A tryptophan, the first of two in a row, marks this binding site on ComR, an HTH-type transcriptional repressor from Armatimonadota. It belongs to a largely helical surface that mixes nonpolar side chains with several arginines. All structures and binding effects described here come from computation rather than laboratory measurement.

Target sequence: MSDAGGRERLLVAARNLFPRSSYAEVGVAQLLEEAGVKAPTLYYHFGDKEGLFVAHVEQELGSLGAHLRLLAQTHNSLQAALADLASALAEFTAVDLEGALEAGRKMRKPSHQERIQESYVRNVFEPIASLLQSAMDRGEMRREPAGRLVVLFQSGALQLCSGRSDLAGRAPSDWWAETFVRAFAAR

Starting minibinder, 68 residues: SDEEDELESLVEIGKDLAAVTEQNTPEGLSRLKDGIQFLKKLGDPEFLKRVAEKVNNDVFIEMYKEVV

Predicted complex (target, then binder):
Amino acid sequence: MSDAGGRERLLVAARNLFPRSSYAEVGVAQLLEEAGVKAPTLYYHFGDKEGLFVAHVEQELGSLGAHLRLLAQTHNSLQAALADLASALAEFTAVDLEGALEAGRKMRKPSHQERIQESYVRNVFEPIASLLQSAMDRGEMRREPAGRLVVLFQSGALQLCSGRSDLAGRAPSDWWAETFVRAFAAR
Amino acid sequence: SDEEDELESLVEIGKDLAAVTEQNTPEGLSRLKDGIQFLKKLGDPEFLKRVAEKVNNDVFIEMYKEVV
């Protein structure tokens, strides 16, 4: 069986198993069985379970990042763009974003911690930060440290919009985007 | 000051959150609790206490006491 096939099957197994269990609860034997490969394949491509998890996170955040960047460029209004970003974040279930960042801080290899952090920065933080910074530069929003605004917006999307279809007769992502823009409007 | 501007913004969010949740149902109270947990992640306990006091909503304050 080709090495390319085994690598991809392991990433599919990771996508099936990690979202439903904590990082610690997913065992190597479970991943190998799900992927239909033997341990040498995992160690050759990823080094260990930690390396497979990092690669899984990078793949899924890469897909999310491409989606967020497209949504950020599609609209002619800040609020509409933010509503779509909030909806995309709220619907993203392939990785437990907070859990992955927590696991990354505890990784044994510093390079694995760096890769998760870099993937988050590139694929989640930067698309949101760019949109908000542009709005501040245009005078549509009050100037704030962009990092603080990203954390607030992202956390609200995850905490207030996930798993919900309605908030007072509105889509929760529409409500959050409007509320966020109003709370930080330029004066 | 920049701290006062952020406080005002978070108070506006807290008031809007309180206004849109159905506080007479278990689901609405759960939504409000999630919103207060969200706000808790944004600052230290003393800052969040100032936000809760300025939101000045009885149900919000009761949920705040549960999560703090």

The binder meets the target with its first two helices. Every edit is made to the binder, and each variant is compared with the baseline, the best design so far.

## Variant 1: F38M

Q: Binder F38, in helix 2, rests against target L152, S155, G156, Q159, L160 and W176. Is predicted binding tighter, looser or the same with F38M?

A: Much tighter, and this becomes the baseline. M38 reaches the same residues, while binder S30 gains a hydrogen bond to target R164, and binder D34 and K41 meet target Q159 and S155, respectively. Flexible methionine may fit better than a rigid ring, letting the helix settle.

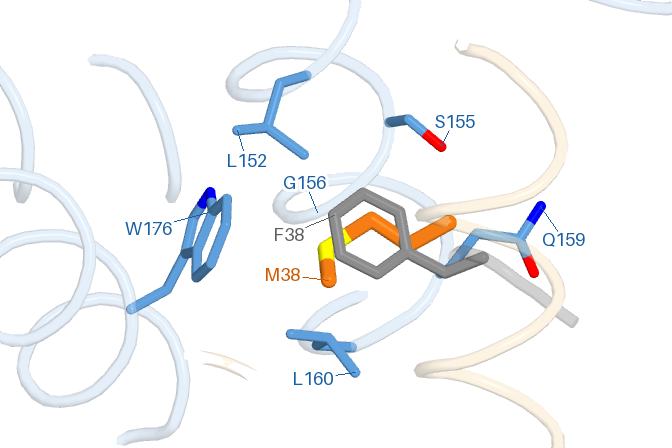
F38M beside target L152, S155, Q159, L160 and W176, with the old side chain gray, the new one orange and target residues blue. Here and below, any dashes link polar atoms that lie close in one sampled model; the description keeps to bonds found in a majority of the models.

## Variant 2: L10Y/R31F

Q: Binder L10, in helix 1, touches target L152. Binder R31, in helix 2, lies against target R164 and L167 and hydrogen-bonds to the D166 backbone. Is L10Y/R31F predicted to be a tighter or looser binder?

A: Tighter, and both edits carry forward. Y10 still touches target L152, and F31 nestles among target L160, R164, L167 and W175. Removing a positive charge beside R164 may help, but neither edit is tested alone.

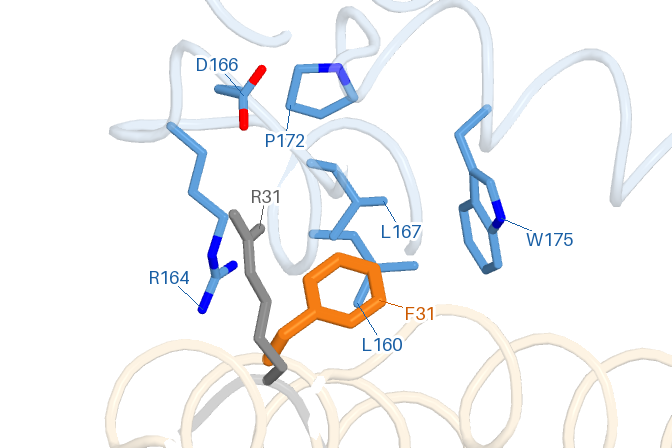
R31F with target L160, R164, D166, L167 and W175.

## Variant 3: G35W/M38Q

Q: In helix 2, binder G35 grazes target L160, and binder M38 contacts target S155, Q159, L160 and W176. Is G35W/M38Q expected to bind less well than the baseline?

A: Yes, far less well. W35 meets target L152, while Q38 loses the methionine's contacts and only brushes target V151. Added bulk and added polarity could each disturb the seating of helix 2.

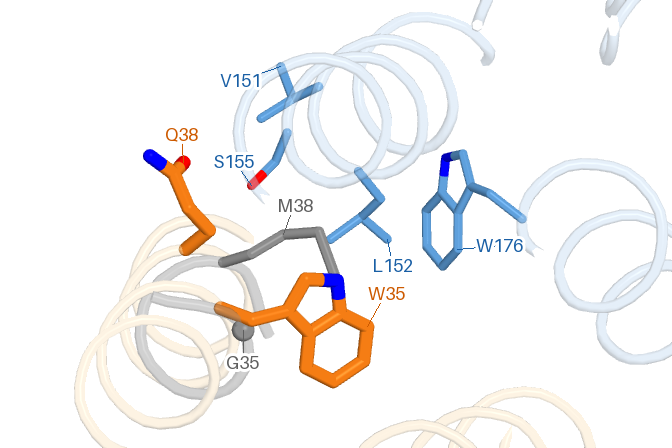
G35W/M38Q with target V151, L152, S155 and W176, the old binder laid onto the new pose.

## Variant 4: F31L

Q: Binder F31 touches target L160, R164, L167 and W175. How does F31L affect the computed favourability of binding?

A: It is about the same, so the baseline stands. Leucine keeps all those partners, suggesting that an aromatic ring is unnecessary here.

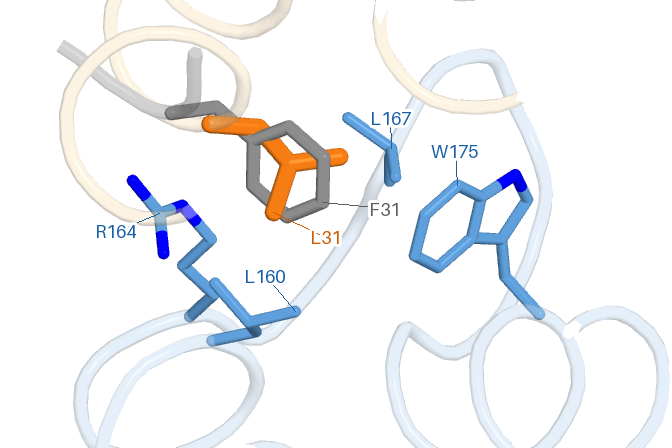
F31L among target L160, R164, L167 and W175.

## Variant 5: E6Q/S9M

Q: In helix 1, binder E6 forms a salt bridge with target R148. Binder S9 hydrogen-bonds to target R142 and the A183 backbone, and touches F184. Does E6Q/S9M hurt predicted binding?

A: No, it is essentially unchanged, and neither edit is kept. Q6 lies against target R148, and M9 against target R142, E144 and F184. New packing may offset the lost polar bonds.

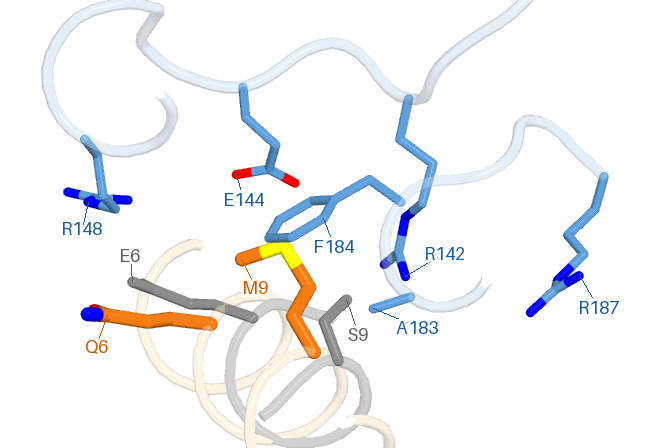
E6Q/S9M near target R142, E144, R148, A183 and F184.

## Variant 6: D5A/F31S

Q: Binder D5, in helix 1, contacts target R142, partly through a backbone hydrogen bond. Binder F31 lies against target L160, R164, L167 and W175. Is D5A/F31S predicted to be deleterious?

A: No, it is roughly neutral, and the baseline stays. A5 preserves the contacts with target R142, while S31 trades the ring's packing for a hydrogen bond to target R164. That exchange may be about even, although the paired edit leaves this uncertain.

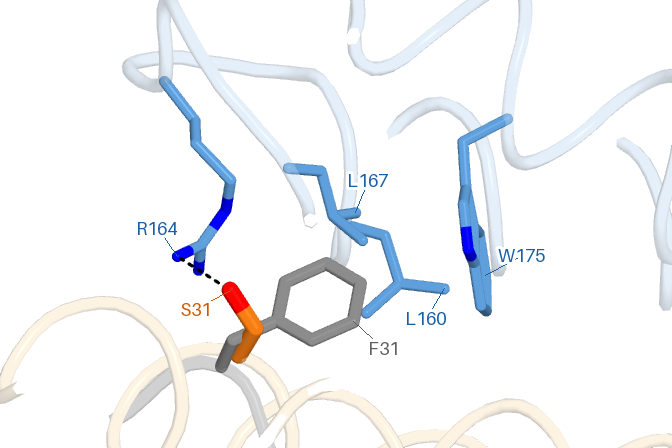
F31S with target L160, R164, L167 and W175.

## Variant 7: S9W/Y10F

Q: Binder S9 contacts target R142, A183 and F184, and binder Y10 touches target L152. What is the predicted verdict on S9W/Y10F: tighter, looser or the same?

A: About the same, so neither edit carries forward. W9 spreads across target E144, P145, R148, L149 and F184, while F10 only skims target R148. The broad tryptophan surface may compensate for the contacts given up.

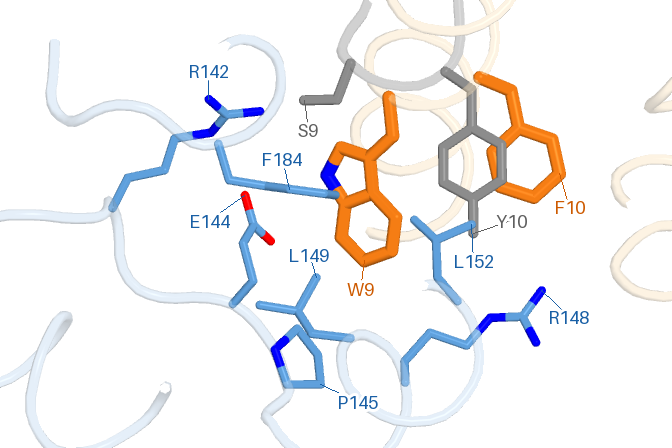
S9W/Y10F near target R142, E144, P145, R148, L149, L152 and F184.

## Variant 8: D16E/K41F

Q: Binder D16, in helix 1, touches target W175 and T179 and pairs with R182. Binder K41, in helix 2, forms a salt bridge with target E98. Is D16E/K41F modelled as a tighter or looser binder?

A: Neither, and the baseline holds. E16 keeps the aspartate's charge and partners, while F41 finds no lasting contact. The bridge to target E98 probably contributes little.

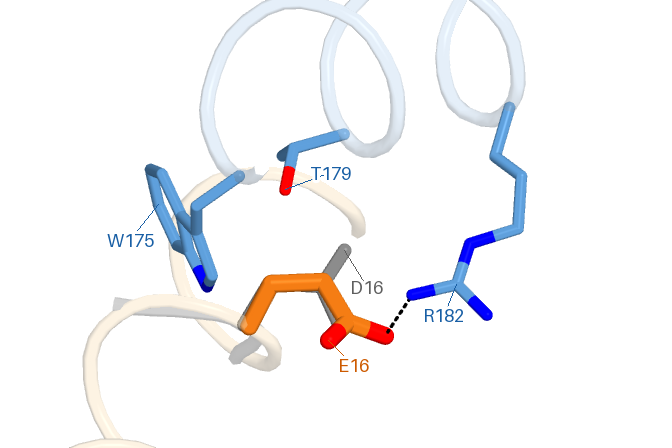
D16E beside target W175, T179 and R182.

## Variant 9: S9W/F31I

Q: Binder S9 sits by target R142, A183 and F184, and binder F31 by target L160, R164, L167 and W175. Is S9W/F31I predicted to bind less well?

A: Yes, less well, so it is set aside. W9 touches target E144, L149 and F184 without serine's hydrogen bonds, and I31 misses target L160 and W175. Other variants tolerate either loss, so the cost may come from combining them or from isoleucine's branched shape.

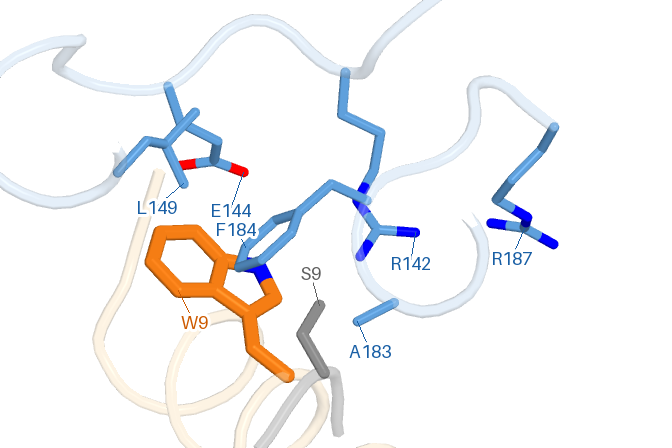
S9W near target R142, E144, L149, A183 and F184.

## Variant 10: D16Y/G35M

Q: Binder D16 touches target W175 and T179 and bridges to R182, while binder G35 scarcely reaches target L160. How does D16Y/G35M affect the computed favourability of binding?

A: It drops sharply. Y16 exchanges the salt bridge for hydrogen bonds to target R170 and E178, and M35 presses on target L160. Crowding at binder position 35, the lost charge pair, or both could be responsible.

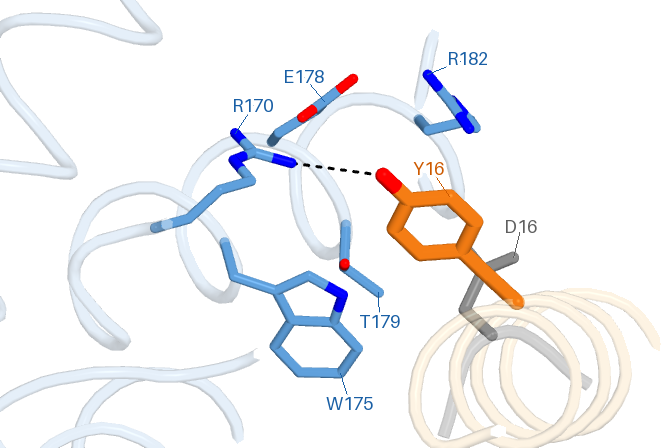
D16Y with target R170, W175, E178, T179 and R182.

## Variant 11: G35L

Q: Binder G35 has no side chain and makes only glancing contact with target L160. Does G35L alone hurt predicted binding?

A: Yes, badly, although L35 now contacts target L160. Every variant with a bulky residue here fares far worse, suggesting that glycine lets helix 2 approach the target closely. An added contact need not mean a better fit.

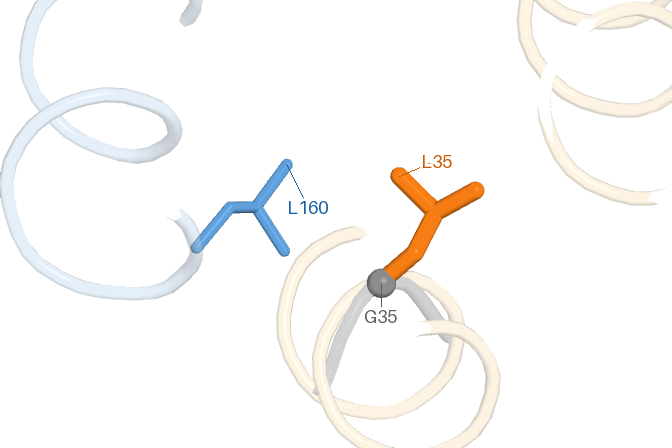
G35L beside target L160.

## Variant 12: E12I/S30K

Q: Binder E12, in helix 1, forms a salt bridge with target R187. Binder S30, in helix 2, hydrogen-bonds to target R164. Is E12I/S30K expected to be deleterious?

A: No, it is predicted to be advantageous and becomes the baseline. I12 lies against target R182 and A183, and binder D16 gains a hydrogen bond to target T179. K30 brings a like charge near target R164, and binder K41 loses its salt bridge. The isoleucine's packing may outweigh these apparent costs, but the two edits are not separated.

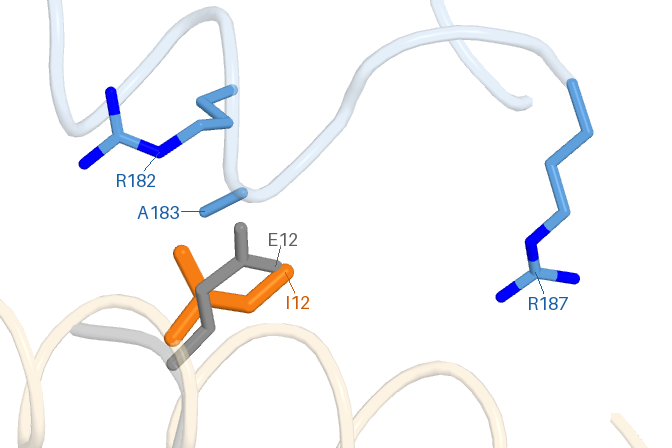
E12I with target R182, A183 and R187.

## Variant 13: I12A/M38Q

Q: Binder I12 touches target R182 and A183, and binder M38 touches target S155, Q159 and L160. Is modelled binding tighter, looser or the same with I12A/M38Q?

A: Much looser. A12 retains only target A183. Q38 touches target S155 and hydrogen-bonds to the L152 backbone, but leaves Q159 and L160. Both variants containing M38Q do poorly, hinting that a polar amide is unwelcome, though each carries a second edit.

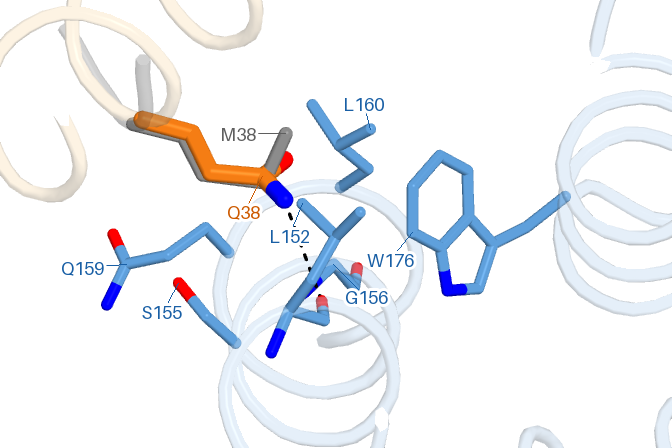
M38Q near target L152, S155, Q159, L160 and W176.

## Variant 14: E6Q/L17K

Q: Binder E6 pairs with target R148, and binder L17, in helix 1, leans on target W175. Is E6Q/L17K predicted to bind more tightly or more loosely?

A: Far more loosely, and its placement is too uncertain to assign contacts. E6Q is tolerated alongside S9M, so the likelier cause is a charged lysine replacing the leucine against target W175.

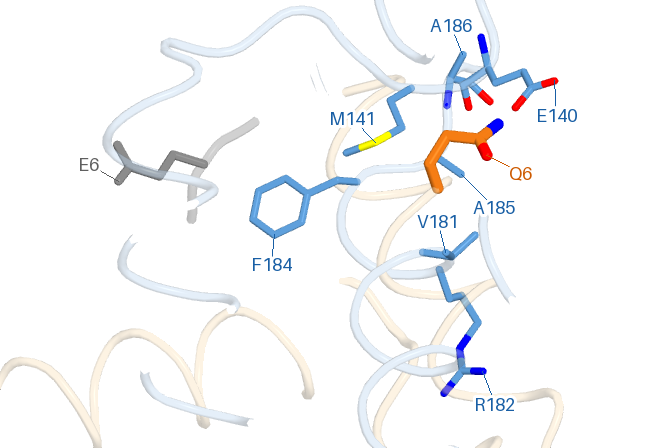
E6Q with target E140, M141, V181, R182 and F184, the variant laid onto the earlier design's pose.

## Variant 15: K41E

Q: Binder K41 now only brushes target Q159. Is K41E expected to bind less well than the baseline?

A: No, about as well, and lysine stays. E41 hydrogen-bonds to target Q159, while binder V20 loses contact with target L167. Tolerance of a reversed charge suggests that position 41 is peripheral.

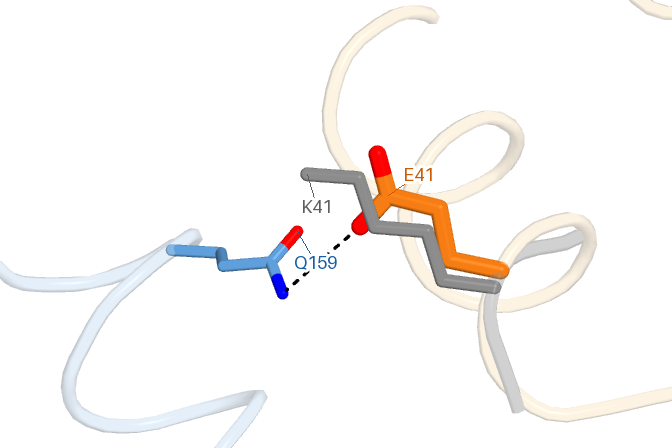
K41E beside target Q159.

## Variant 16: F31L

Q: In the present baseline, binder F31 still contacts target L160, R164, L167 and W175. How does F31L affect the computed favourability of binding here?

A: It is essentially unaffected, and phenylalanine stays. L31 keeps target L160, R164 and L167 but misses W175, so reaching that tryptophan from this position seems optional.

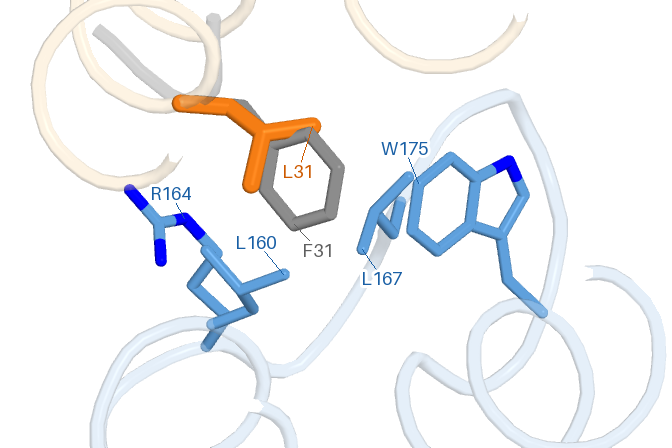
F31L with target L160, R164, L167 and W175.

## Variant 17: D5E

Q: Binder D5 rests on target R142 and makes a backbone hydrogen bond to it. Does D5E hurt predicted binding?

A: No, it is about unchanged, and the edit is not kept. E5 adds a salt bridge to target R142 but approaches the target's negative E144, so attraction and repulsion may cancel.

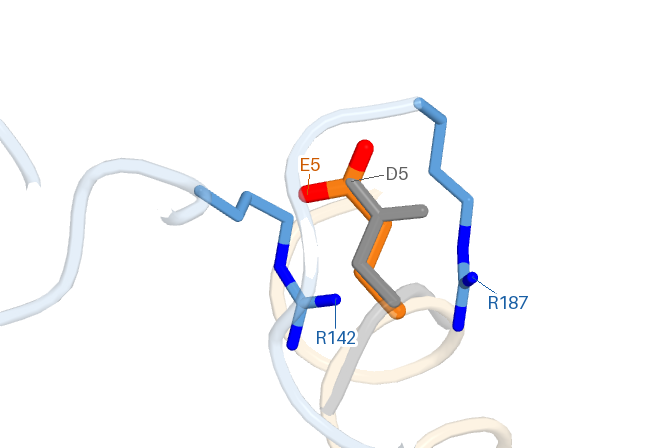
D5E near target R142 and R187.

## What the target wants

The best design is variant 12, carrying L10Y/E12I/S30K/R31F/F38M. It is predicted to bind far better than the start, with a confidently modelled interface.

Final sequence: SDEEDELESYVIIGKDLAAVTEQNTPEGLKFLKDGIQMLKKLGDPEFLKRVAEKVNNDVFIEMYKEVV

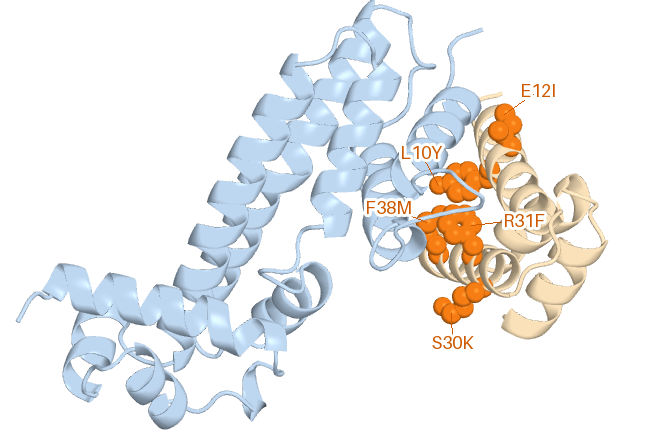
The final complex, with the target pale blue, the binder pale orange and side chains that differ from the start as orange spheres.

On binder helix 2, the predictions most clearly favor methionine at 38, against target S155, Q159 and L160, and glycine at 35. Position 31, beside target R164, accepts uncharged phenylalanine or leucine, and serine in a paired edit.

On helix 1, the favored design lays nonpolar I13, L17 and V20 across the patch around target W175 and W176, though I13 and V20 are never varied. Acidic binder residues E6, E8 and D16, with D34 on helix 2, pair with target arginines. Y10, I12, K30 and F31 arrive in favorable pairs, so their individual worth is uncertain. Binder positions 5, 6, 9 and 41 appear more permissive.

The predictions argue most firmly against bulk at binder position 35. With less certainty, because the edits come paired, they also disfavor glutamine at 38, lysine at 17 and the combination S9W/F31I.